Nanobody design against the hydrogenase assembly chaperone HypC/HupF

The target, bacterial HypC/HupF: MCLAIPGKIKRIFDDNTAEIQIGGIIKKANLDLIPKIKVGDYVLLHAGFAIEVIDQKEALKIFRAWEGKID

The starting nanobody: QVQLQESGGGLVQAGGSLRLSCAASGSISSSDAMGWYRQAPGKQRELVAAILPGGLAVYANSVKGRFTISRDNAANTVYLQMNSLKPEDTAVYYCNVIKQLGEDRFKSYWGQGTQVTVSS

The predicted pose of the binder on its target:
Amino acid sequence: MCLAIPGKIKRIFDDNTAEIQIGGIIKKANLDLIPKIKVGDYVLLHAGFAIEVIDQKEALKIFRAWEGKID
Amino acid sequence: QVQLQESGGGLVQAGGSLRLSCAASGSISSSDAMGWYRQAPGKQRELVAAILPGGLAVYANSVKGRFTISRDNAANTVYLQMNSLKPEDTAVYYCNVIKQLGEDRFKSYWGQGTQVTVSS
């Protein structure tokens, strides 16, 4: 699995988009590709789309790996 | 605006193959997602496959290894190759385009649907 950014669903809007927390920033993403999603879920993001729900431990591992590579 | 024209559905025996096509008219860019959903009677519409910007394909678990999504950007067309079909694949299949209309804005467009029926 290459190069998706993990984030936490903070708010879901009526148009099936969401605010996603990625570290210290908030980005909006489309949720149409995931059938069952709720506030508090962790997701992988690609190109503005949430593509997979992951658990919190997996999200943290991926985020830490990303922090090491981006800096 | 985007209009979607689906083709390729039909009746096929279990184990057989079908190829669905969806031609999009209007402005489609590499920033847009294209894909297929399906809905069986009495069930919720579910994602089957989508192809995302950059070419990443995602699939429902129930179709992985059997279905392949592809996109011809020059023809504004998305395809779904369906192999090893099972009766549980019977559904109306809908083409879908999700356009990115700017930062953090999206618009979905849907085809009329094409019936796929898989007999045992």

The site combines target strand residues T17, K27, K28, A29, N30, H46, F49 and I51 with loop residues L3, D32, L33, A47 and G48. At the start, the binder's CDR2 loop lies against target L33, H46, A47, F49 and I51, while CDR3 reaches from F49 toward T17, K28, N30 and D32. CDR1 and the framework add further contacts. Numbering runs sequentially along each chain and follows no antibody scheme.

All structures here are computed, and every outcome comes from assessing a modelled interface, with nothing measured experimentally. Each candidate makes a substitution in the binder and is compared with the baseline, the best design up to that point.

1. I98R replaces a CDR3 isoleucine that rests against target D32 and F49. The candidate ranks lower and is set aside. It has no reliable predicted placement, so no salt bridge to D32 can be assumed. A long, charged side chain is probably a poor replacement for hydrocarbon beside the F49 ring.

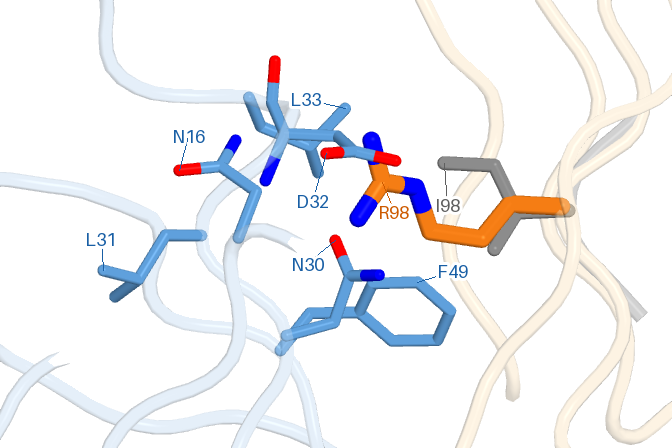
I98R laid onto the earlier design's pose near target N30, D32, L33 and F49, with the old side chain gray, the new one orange and target residues blue. In every panel, a dashed line is a polar contact in that particular model; the description keeps to bonds found in a majority of the models.

2. P53V changes a CDR2 proline that touches target A47 and F49 and hydrogen-bonds through its backbone to H46. The modelled interface improves, and V53 enters the baseline. Valine keeps that bond and now leans on H46, while binder A50 gains contact with target L33 and binder F106 with target A29. Removing the proline ring may let the loop settle more closely.

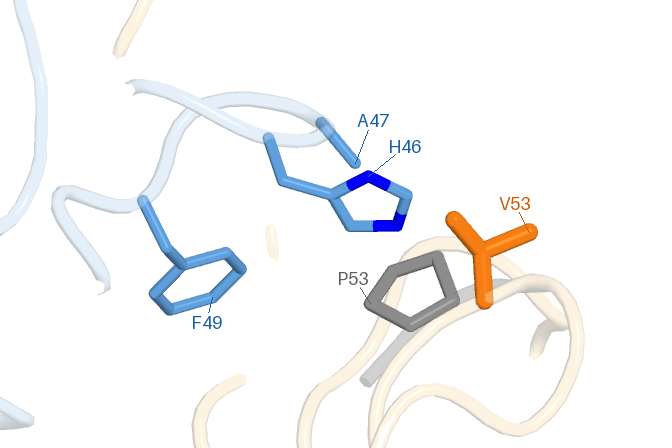
P53V with target H46, A47 and F49.

3. L56I alters a CDR2 leucine lying against target H46 and I51. This candidate outperforms the baseline in silico and replaces it. Isoleucine retains H46 and meets target L3 in place of I51. The isomers are similarly hydrophobic, so the position of the branch is the likely explanation.

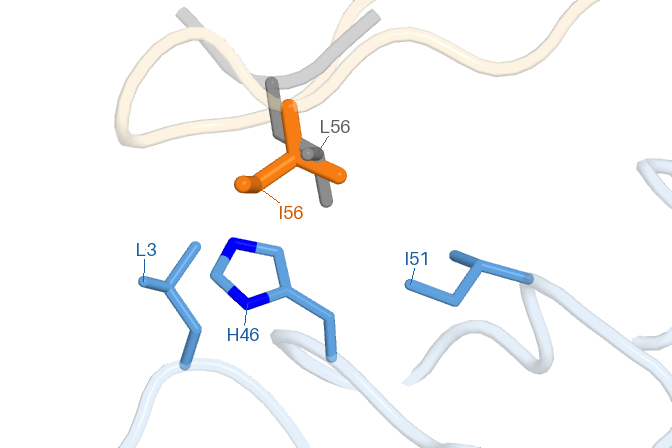
L56I with target L3, H46 and I51.

4. L52T puts threonine where a CDR2 leucine sits among target L33, H46 and F49. A large predicted loss follows, and leucine stays. The model cannot place this binder with confidence. Threonine is shorter and carries a hydroxyl, which probably suits these largely nonpolar neighbours poorly.

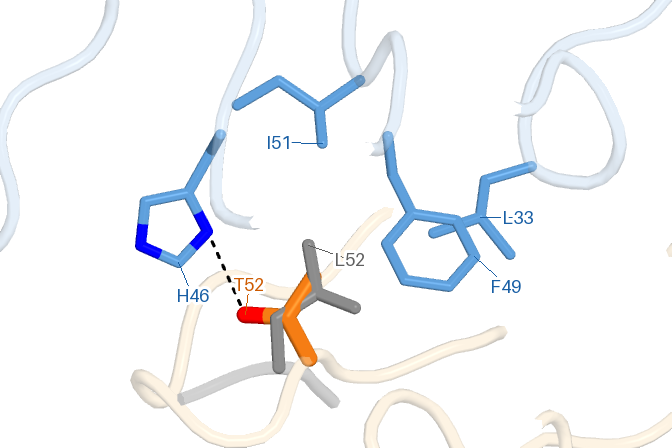
L52T with target L33, H46, F49 and I51.

5. G102S adds a side chain to a CDR3 glycine that has no consistent contact with the target. The ranking is essentially unchanged, and the baseline stands. Serine finds no partner either. The hydrogen bond from binder Q100 to the target A47 backbone disappears at little apparent cost.

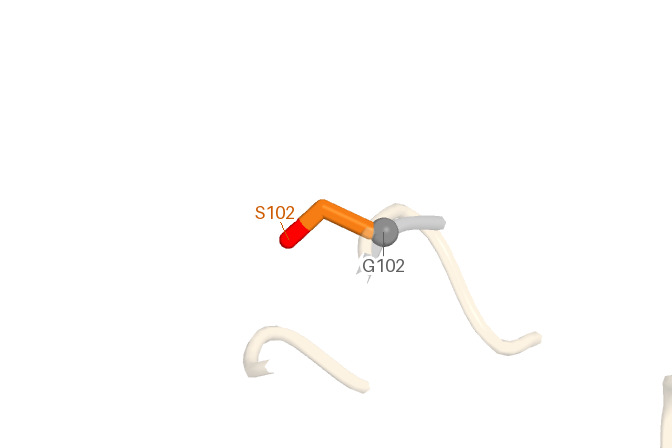
G102S, with no target residue near enough to be drawn.

6. L52G removes the side chain that touches target L33, H46 and F49. The modelled interface deteriorates sharply, so the substitution is dropped. No dependable binding arrangement emerges. Glycine presumably leaves a gap against the hydrophobic surface and may also loosen CDR2.

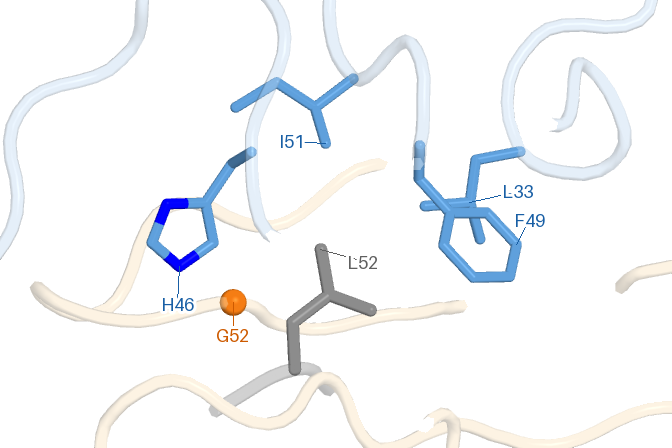
L52G with target L33, H46, F49 and I51.

7. Q100F exchanges a CDR3 glutamine that hydrogen-bonds to the backbone of target A47. The candidate ranks far lower, and glutamine is retained. Its position on the target is uncertain. Phenylalanine cannot make the bond, but candidate 5 loses it with little effect, so the bulky ring beside the target loop is the likelier problem.

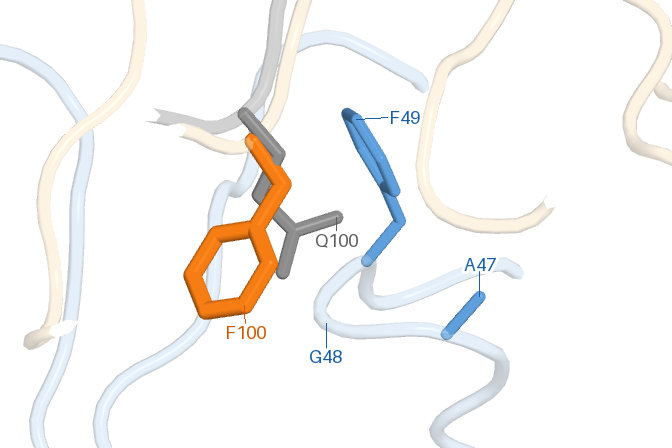
Q100F with target A47, G48 and F49.

8. L52F substitutes an aromatic ring for the leucine contacting target L33, H46 and F49. The result is a predicted gain, and F52 is carried forward. It keeps those partners and reaches target I51, suggesting fuller coverage of the patch. Binder V58 gains target L33, and binder F106 gains target G48. Meanwhile, binder V53 loses its backbone bond to H46, and the binder Q100 bond moves from the backbone of A47 to that of G48.

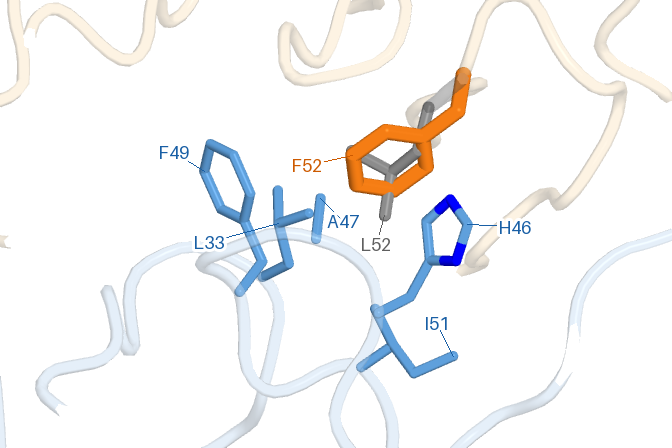
L52F with target L33, H46, F49 and I51.

9. I56V shortens the CDR2 isoleucine, which in this baseline touches target H46. The two designs rank about level, and isoleucine remains. Valine maintains the contact, so a smaller β-branched side chain seems sufficient.

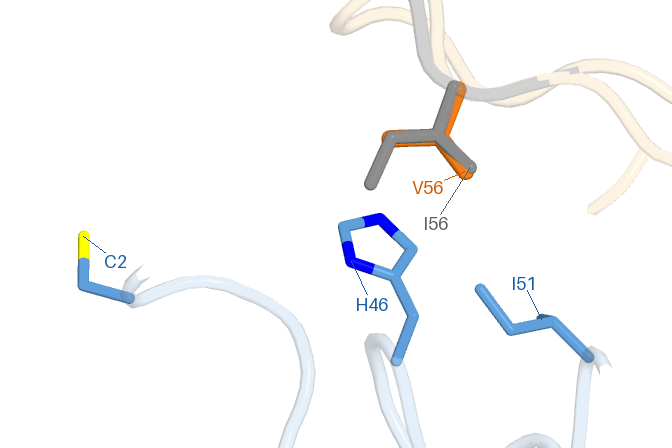
I56V with target C2, H46 and I51.

10. D104H replaces a CDR3 aspartate that lies against target K28 and forms a salt bridge with it. There is no clear predicted gain or loss, and the baseline is kept. Histidine still touches K28, but the salt bridge goes, as does the bond from binder Q100 to target G48. Neither appears essential.

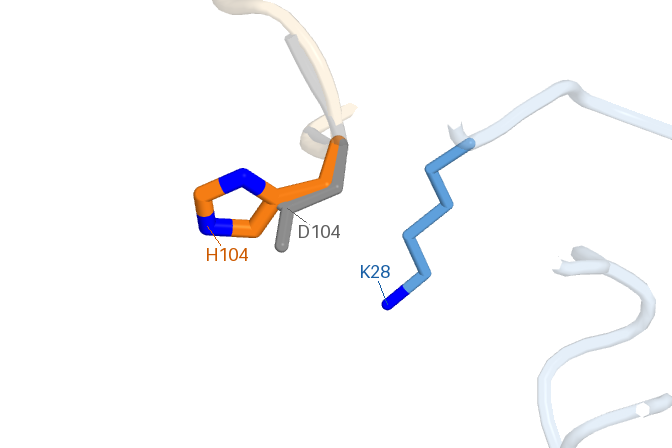
D104H with target K28.

11. V58W enlarges a CDR2 valine in contact with target L33 and I51. The candidate underperforms heavily in silico and is discarded. No convincing placement is found. Tryptophan probably needs more room than this position offers, however well its hydrophobicity matches the surface.

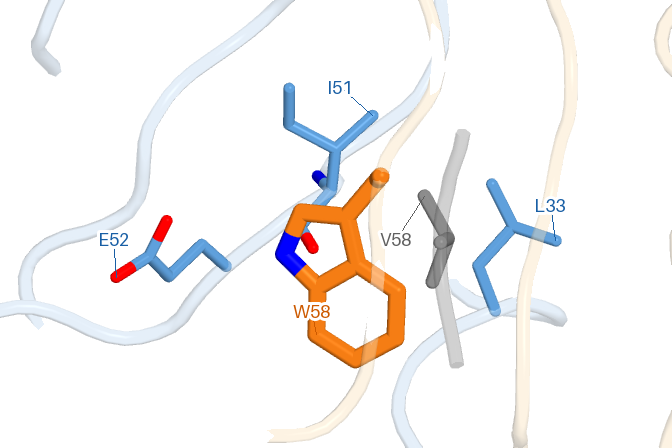
V58W with target L33, I51 and E52.

12. D104S puts a small, neutral residue in place of the aspartate paired with target K28. The modelled interface holds about steady, and D104 stays. Serine touches K28 without a salt bridge. As with histidine, the charge seems dispensable, perhaps because water competes well for both charged groups.

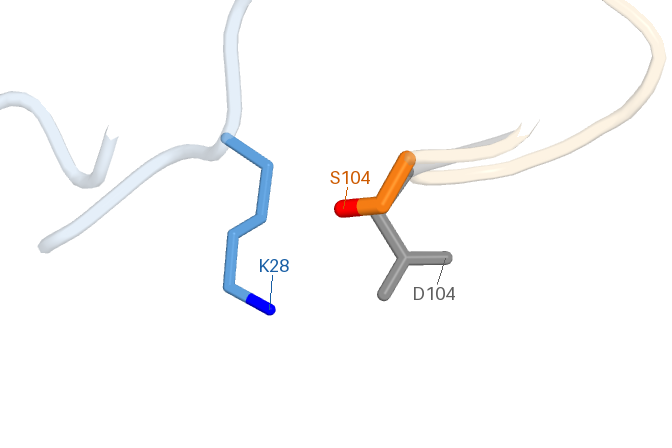
D104S with target K28.

13. F52H changes the ring that covers target L33, H46, F49 and I51. The predicted loss is large, leaving F52 in place. The complex is no longer modelled with confidence. Histidine is smaller and more polar, which suggests that this position needs nonpolar bulk as well as a fitting shape.

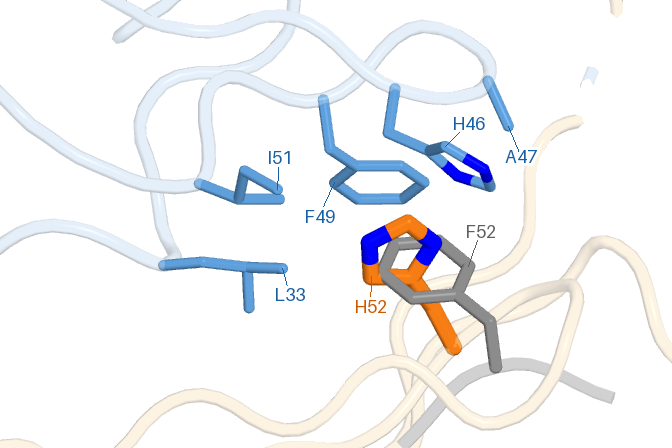
F52H with target L33, H46, F49 and I51.

14. S31I alters a CDR1 serine that only grazes target A47 and F49. It ranks lower and is not adopted. The binder takes a different pose, in which isoleucine has no persistent target contact. A larger group may not fit at this edge, though the contacts do not establish the cause.

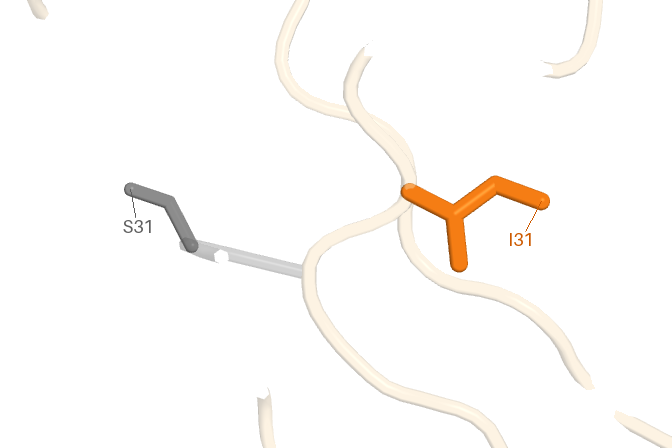
S31I with the old binder laid onto the new pose and no target residue near enough to be drawn.

15. F106D replaces a CDR3 phenylalanine spanning target T17, A29, N30, G48 and F49. The modelled interface deteriorates greatly, and the baseline is unchanged. The binder has no trustworthy predicted pose. Aspartate probably forfeits broad packing while bringing a charge that is costly to bury.

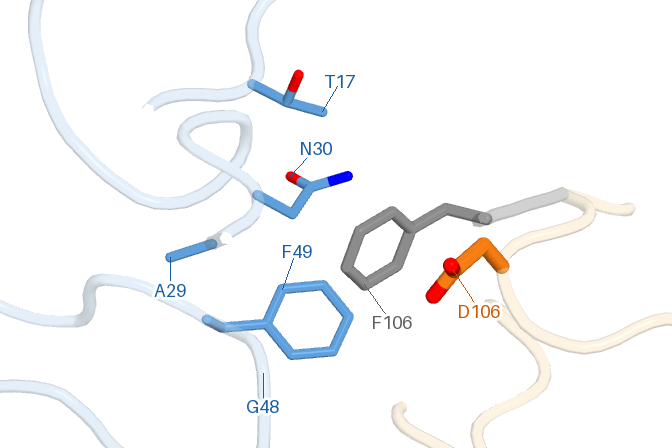
F106D laid onto the earlier design's pose, with target T17, A29, N30, G48 and F49.

16. F106V puts valine in place of the same ring against target T17, A29, N30, G48 and F49. This candidate ranks far below the baseline and is dropped. Placement is again uncertain. Since valine is nonpolar, charge alone cannot explain both results, and the ring's reach and flat surface are likely to matter.

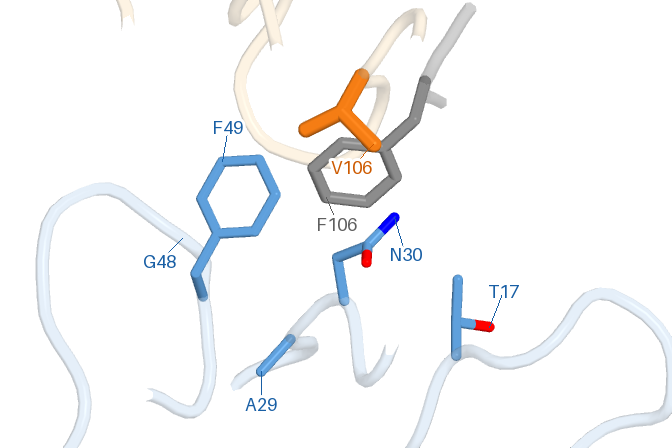
F106V with target T17, A29, N30, G48 and F49.

17. G54S adds a side chain to a CDR2 glycine with no regular target partner. The candidate ranks higher and becomes the baseline. Serine forms a hydrogen bond to target H46. Its small hydroxyl group plausibly satisfies a polar site without disturbing the surrounding packing.

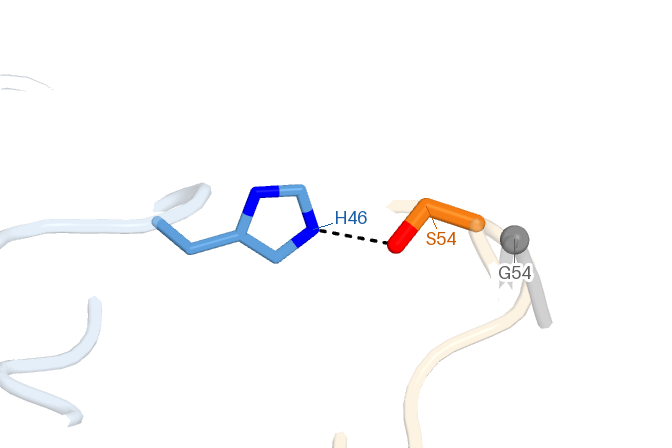
G54S with target H46.

18. F52L restores the original leucine where phenylalanine contacts target L33, H46, F49 and I51. It underperforms in silico by a wide margin, so F52 stays. The pose shifts, leucine touches only H46, and binder D104 loses its salt bridge to target K28. Leucine holds more of this patch in earlier baselines, so the loop with S54 may depend more on the larger ring.

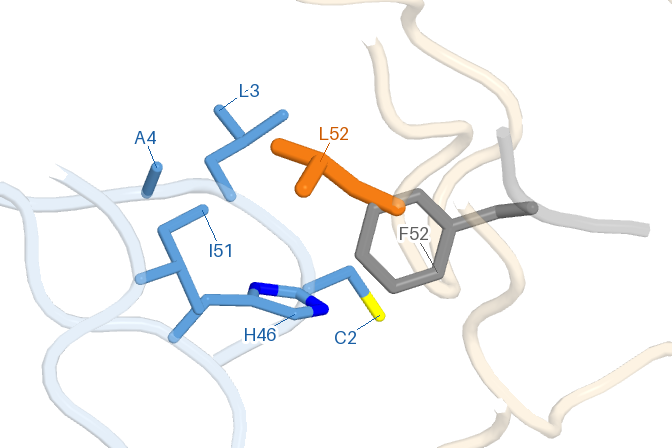
F52L with the old binder laid onto the new pose, showing target L3, H46 and I51.

19. S31T adds a methyl group to the CDR1 serine that lightly brushes target A47 and F49. The ranking scarcely moves, and serine is kept. Threonine rests against A47, but this peripheral contact seems to contribute little.

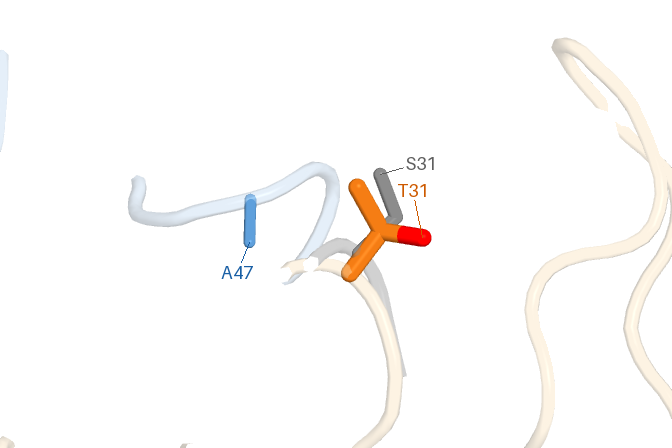
S31T with target A47.

The best design is candidate 17, which carries L52F+P53V+G54S+L56I: QVQLQESGGGLVQAGGSLRLSCAASGSISSSDAMGWYRQAPGKQRELVAAIFVSGIAVYANSVKGRFTISRDNAANTVYLQMNSLKPEDTAVYYCNVIKQLGEDRFKSYWGQGTQVTVSS

It ranks far higher than the starting nanobody, and its interface is predicted with moderate confidence. All the retained substitutions lie in CDR2.

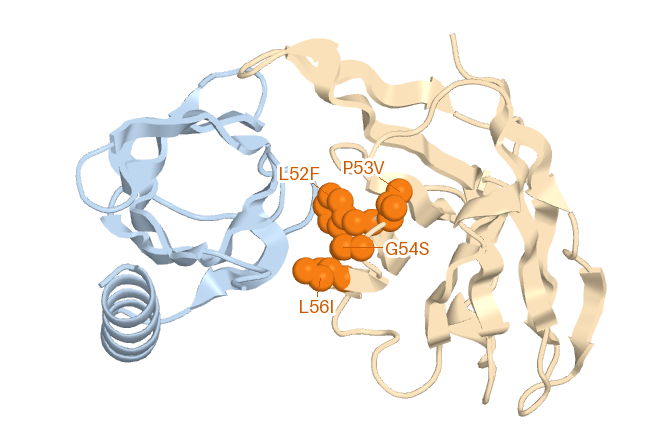
The final complex, with the target pale blue, the binder pale orange and side chains that differ from the start as orange spheres.

The predictions favor a binder that covers target L33, H46, F49 and I51 with closely fitting nonpolar side chains. Binder position 52 is central, and phenylalanine is the best residue tried there. Around it, the models favor valine at 53 and 58, isoleucine or valine at 56, and a serine at 54 that can hydrogen-bond to target H46. Binder A33, L47 and A50 also touch this patch, although their preferences are untested.

In CDR3, the predictions favor keeping binder F106 across target T17, N30 and F49, and binder I98 against target D32 and F49. They are largely indifferent to the charge at binder 104, to serine at 102 and to threonine at 31. They argue against small or polar residues at 52 and 106, arginine at 98, bulky aromatics at 58 and 100, and isoleucine at 31.